User: The target is a flavin reductase family protein from a Geodermatophilaceae bacterium.

Target sequence: MPLGPPDERAFRKTMGRFPTGVAVVTTQAGVPRAVTASAFAAVSAQPPLVLVCVNTGALSLDPPCHFAVSVLARHQQDLAVRFRERGHAVSSQAFEHVAWWTARVSGAPVLSGTVAWFDCAVHDVLSAGERTVVIGRVLDLGHIGAEPLVRLNGVHRGLDHPTSPPLLPSAVHVSAGSLVGHN

Starting binder: GIPFPSADGLSPEEHRAAVLAKIRSELQRVKNDPDRFREVVQEGFSYVAQHEIAYKELEAIVAEINAQR

The two are predicted to dock like this:
């Protein structure tokens, strides 16, 4: 029998094995908009570029526009759910009872208490299947020491605490923020 | 930066309440100044993340004050 392409269910299940953080993309174009995206990656350090993937039409990101990315903390799964599958319409209640502050460059709401945030200008926009890939040029950023929210197998979770001492490279002095988990 | 209350002489619950009250007071003072509001929010969350103080309670305080802005 000829091989067909993998079905959508198989694709989602297999992709679910790849653990990610959870990011919310926000814009301010008249009214604030937000959409949860689990596809977020660094693209370049010089110039500083990131990418996000969102459902096509979820946000208006045609250049010249700006957006912010909020990387959610461990206890913020409620925000991940709140902004998932929101569609195009954003009611005046989109940010009701939500903690946020205004990004300096984009004017977009940055969700408060997030482990990291990026204030971006749209650098490029690409159609890819049902999604839109947005490359952002980072104009401002920050982070705090909170633990991140993780998505694995379609489920939100935190990270486990390390069960052994952190490993350090030989003859290198590193800050606590440079420690990483190992296989 | 924000002069956060010392833990000296306070139970963990008393210290948590004092820190949250201080952050609330600072946020109220600057709620109509976007740059200073952002600075207080960032400093508040940096402090509570480092000291394992109630993270969700601070979220609720910031959301409450956002509704006043």

Advisor: Every structure and binding outcome here is a computed prediction, not a measurement.

User: Does changing the binder's Glu59 to Arg make it a better binder?

Advisor: No, it is predicted to be a worse one. Glu59, in helix 3, hydrogen-bonds to the target's Gln76. With Arg the model finds no reliable placement for the binder, so the cause is unclear. The starting design stays.

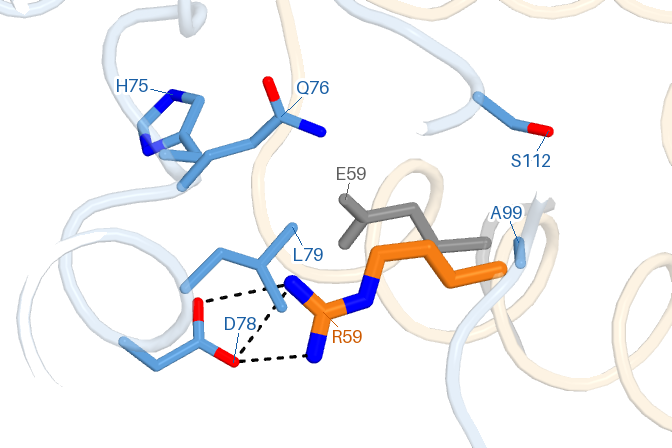
Glu59 to Arg near the target's His75, Gln76 and Asp78, with the old side chain gray, the new one orange and target residues blue. Only one of the repeated predictions is pictured each time, with dashes for its possible hydrogen bonds; only those that persist from model to model count as bonds in the text.

User: Classify the effect of Tyr55 to Phe on predicted affinity: enhancing, neutral, or detrimental?

Advisor: Enhancing, making this the best design so far. Tyr55, in helix 3, rests against the target's Ala73, Gln76 and Gly113 and hydrogen-bonds to the Gly113 backbone. Phe gives up that bond but keeps the packing and adds His75, while the binder's Phe37 and Val41 gain contacts. The ring apparently matters more than its hydroxyl.

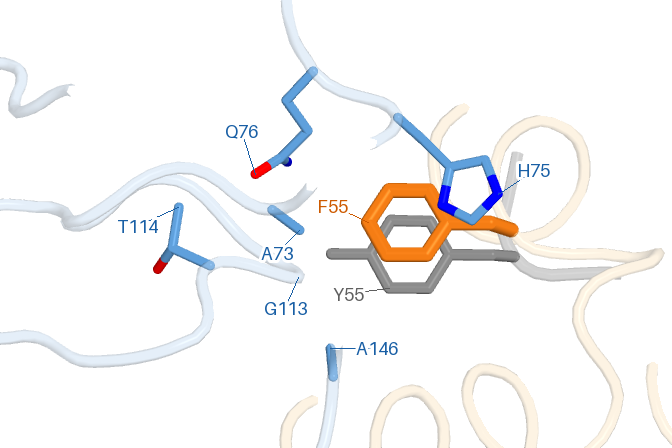
Tyr55 to Phe among the target's Ala73, His75, Gln76 and Gly113.

User: Evaluate Phe55 to Leu: better binder, worse binder, or equivalent?

Advisor: A worse binder, by prediction. Of the ring's target partners, Leu retains only His75. It is hydrophobic too, but probably too short to span the site, and new helix 2 contacts around the target's Gly145 do not compensate. Phe stays.

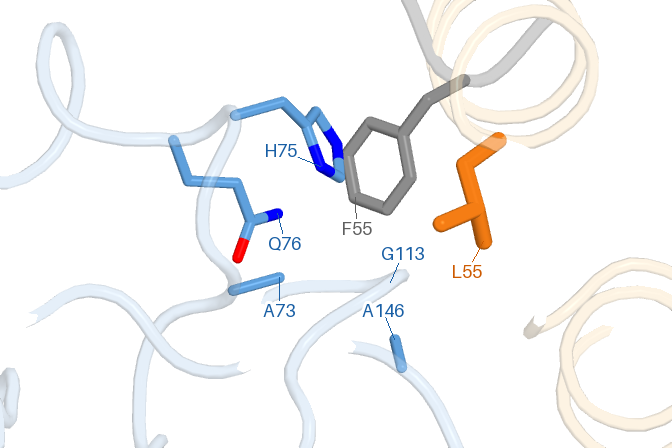
Phe55 to Leu beside the target's Ala73, His75, Gln76 and Gly113.

User: How does binding shift, if at all, with Val41 to Arg?

Advisor: Predicted binding shifts sharply downward, so Val stays. From helix 2, it nestles against the target's Trp101 and Ser112. Arg yields no dependable pose, plausibly because a long, charged side chain cannot fit this close-packed spot.

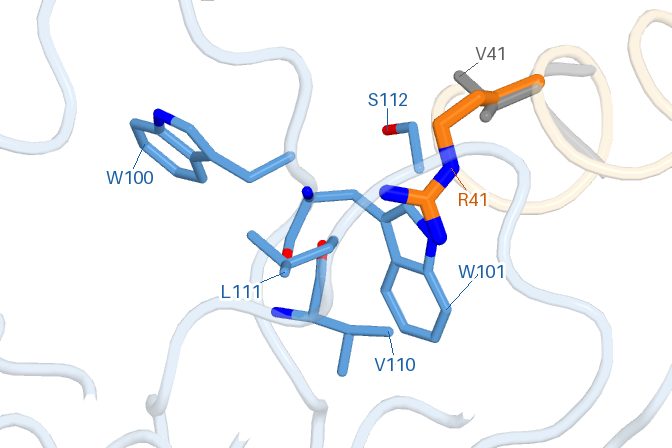
Val41 to Arg, overlaid on the earlier design's pose, near the target's Trp101 and Ser112.

User: Classify predicted binding with Gln42 to Glu as increased, decreased, or unchanged.

Advisor: Essentially unchanged, and Gln is kept. In helix 2, it only grazes the target's Trp101, Trp117 and Ile144. Glu hydrogen-bonds to Trp117 and leans on Ile144, but the binder's Ser46 loses touch with Ile144. The cost of partly burying a charge may offset the new bond.

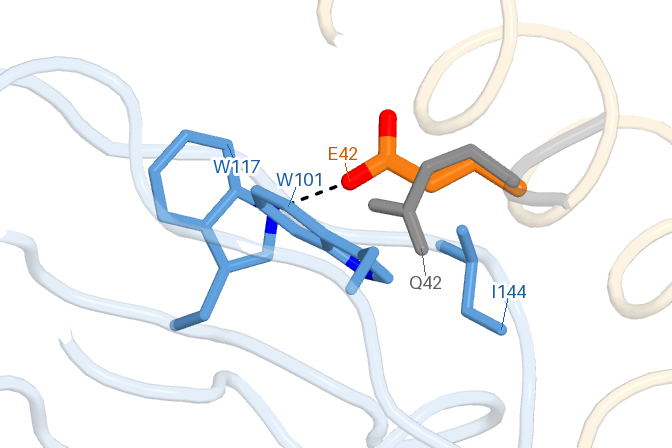
Gln42 to Glu near the target's Trp101, Trp117 and Ile144.

User: Does Asn66 to Thr tend to improve or spoil binding?

Advisor: It tends to spoil it in the model, so Asn stays. Its amide, late in helix 3, hydrogen-bonds to the target backbone at Val98 and Trp100. Thr still touches Trp100 but makes neither bond, probably for lack of reach. The salt bridge from the binder's Arg38 to the target's Asp140 also disappears.

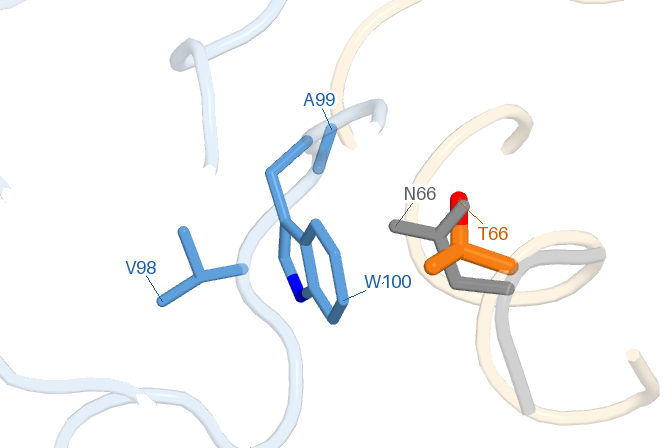
Asn66 to Thr beside the target's Val98, Ala99 and Trp100.

User: Does Ala67 to Arg make this a better binder?

Advisor: Yes, it is predicted to, and this becomes the best design so far. Ala67, at the end of helix 3, has no lasting target contact. Arg lies along the target's Glu96 and hydrogen-bonds to its backbone. That added reach seems to outweigh losing the salt bridge between the binder's Glu52 and the target's Arg74.

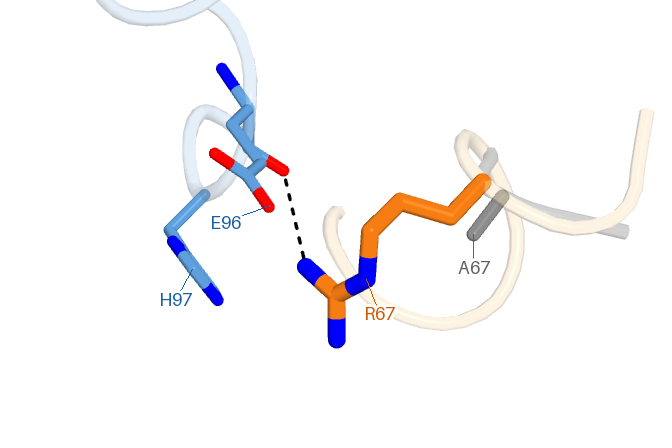
Ala67 to Arg beside the target's Glu96 and His97.

User: Is the expected effect of Phe55 to Met on affinity enhancing, neutral, or detrimental?

Advisor: Detrimental, so Phe remains. Met holds on to the target's His75 but loses Ala73, Gln76 and Gly113. The binder shifts, and its Lys56 loses a hydrogen bond to the His75 backbone. A flexible chain seems a poor substitute for a flat ring.

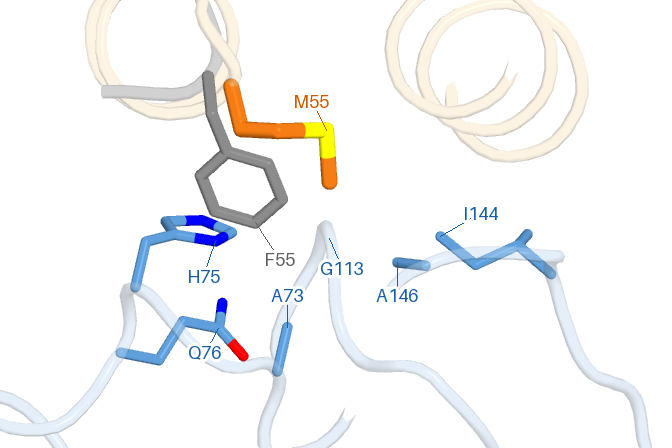
Phe55 to Met near the target's Ala73, His75, Gln76 and Gly113.

User: Evaluate Arg38 to Asn, Glu59 to Asp and Arg67 to Gln together: better, worse, or equivalent?

Advisor: A far worse binder in the prediction, and none is kept. Beforehand, Arg38 in helix 2 meets the target's Trp101 and Asp140, Glu59 bonds to Gln76, and Arg67 to Glu96. All the replacements are shorter and may fall short of these partners, but no trustworthy pose emerges and no single change can be blamed.

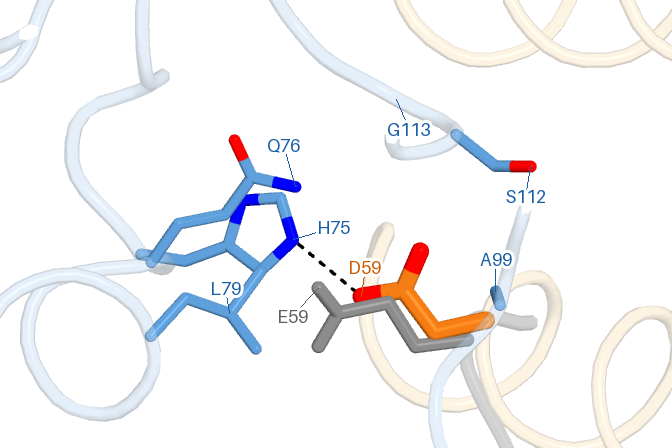
Glu59 to Asp near the target's His75, Gln76 and Leu79.

User: Which way does binding shift with Ser46 to Ile, if at all?

Advisor: Downward, the model predicts, so Ser stays. In helix 2, it just brushes the target's Ile144, whereas Ile presses against it. That hydrophobic pairing looks reasonable, and the contacts do not explain the decline.

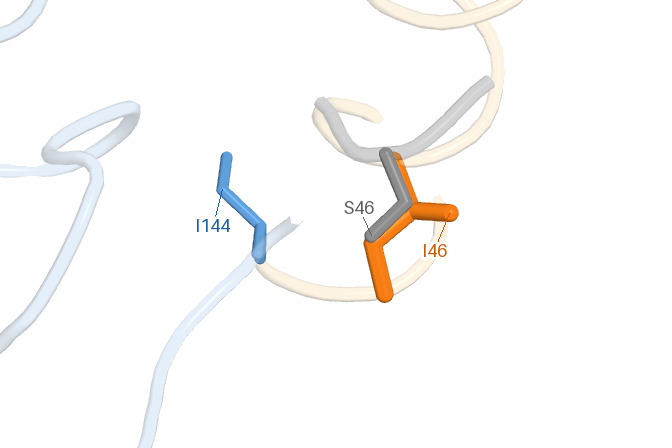
Ser46 to Ile beside the target's Ile144.

User: With Arg67 to Met, is predicted binding increased, decreased, or unchanged?

Advisor: About unchanged, and Arg is retained. Met loses the hydrogen bond to the target's Glu96 but still lies against that residue, while the binder's Gln42 and Ala63 gain contacts. A long side chain may matter more here than charge.

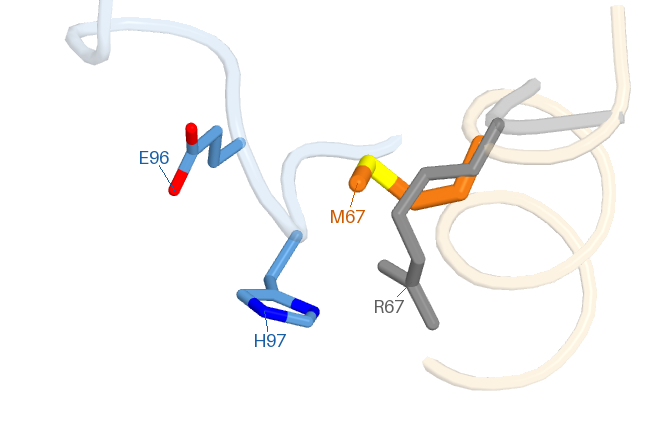
Arg67 to Met beside the target's Glu96 and His97.

User: Would Phe55 to Ile tend to improve or spoil binding?

Advisor: It is expected to spoil it badly, so Phe stays. In place of the ring's broad contact, Ile merely skims the target's His75 and Ala146. The binder moves, and its Lys56 loses its bonds to the target's His75 and Asp78. Branching near the backbone probably leaves the site unfilled.

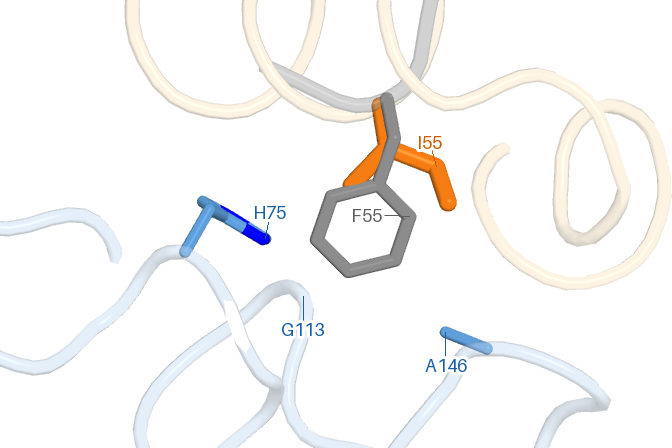
Phe55 to Ile near the target's His75, Gly113 and Ala146, with the old binder overlaid on the new pose.

User: Does Phe55 to Trp make a better binder?

Advisor: No, a far worse one by prediction, and Phe is kept. Trp preserves contact with the target's Ala73, His75 and Gly113 and reaches Ala146, but loses Gln76. The larger ring may fit awkwardly, though the contacts hardly explain so big a drop.

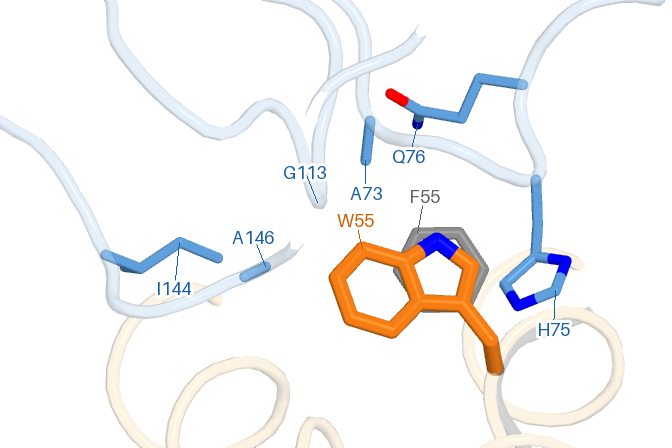
Phe55 to Trp among the target's Ala73, His75, Gly113 and Ala146.

User: Classify the combined effect of Val41 to Ile, Gln42 to Met and Ala60 to Arg on predicted affinity: enhancing, neutral, or detrimental?

Advisor: Enhancing, and all three enter the best design so far. Ile41 keeps Val's target partners, Trp101 and Ser112. Met42 settles against the target's Trp117 and Ile144, which Gln only grazes. Position 60, in helix 3, makes no consistent contact before or after. Fuller hydrophobic packing is a plausible reason, but no change can be credited alone.

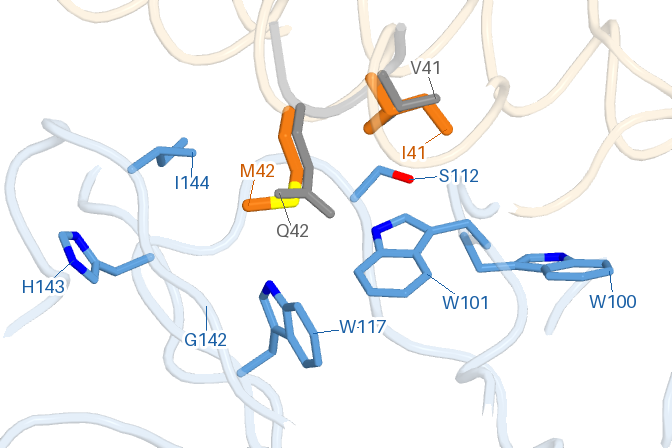
Gln42 to Met and Val41 to Ile near the target's Trp101, Ser112, Trp117 and Ile144.

User: Evaluate Phe55 to Gln: better binder, worse binder, or equivalent?

Advisor: A much worse binder, as modelled, so Phe stays. Gln retains only the target's His75, and new contacts from the binder's Lys56 and Glu59 do not make up the loss. A polar amide presumably cannot replace the ring's broad nonpolar face.

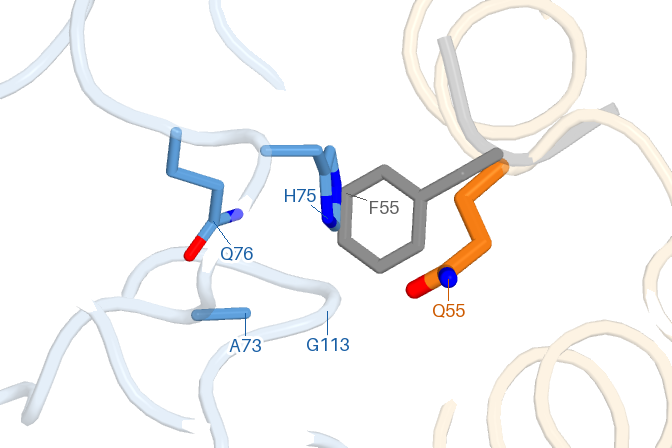
Phe55 to Gln near the target's Ala73, His75, Gln76 and Gly113.

User: Which design is best overall, and what does this target want?

Advisor: The best carries Val41 to Ile, Gln42 to Met, Tyr55 to Phe, Ala60 to Arg and Ala67 to Arg. It is predicted to bind far better than the start, with a confidently modelled interface.

Final binder: GIPFPSADGLSPEEHRAAVLAKIRSELQRVKNDPDRFREVIMEGFSYVAQHEIAFKELERIVAEINRQR

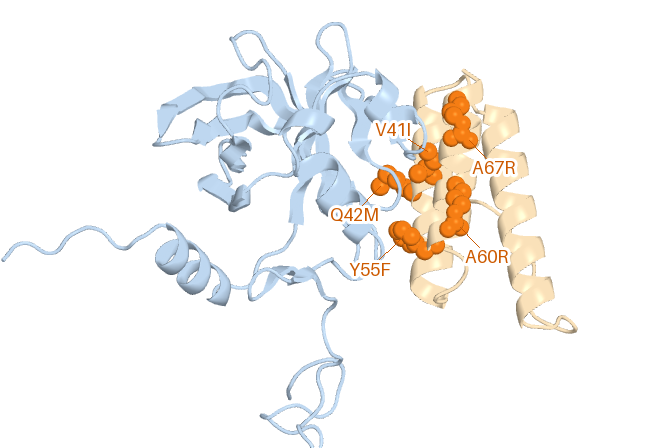
The whole final complex, with the target pale blue, the binder pale orange and side chains that differ from the start as orange spheres.

On the binder's helix 2, the predictions favor hydrophobic side chains: Phe37 and Ile41 against the target's Trp101, Met42 against Trp117 and Ile144, and Phe45 against Ser112 and Gly113. Positions 37 and 45 go unvaried, and 41 and 42 improve only as part of a group.

On helix 3, they favor Phe55 over every alternative tried, Glu59 for the target's Gln76, Asn66 for the backbone at Trp100, and a long side chain at 67, Arg or Met, along Glu96. They disfavor Arg at 41 or 59, Ile at 46, Thr at 66, shortening 38, 59 and 67 together, and either enlarging or removing the ring at 55.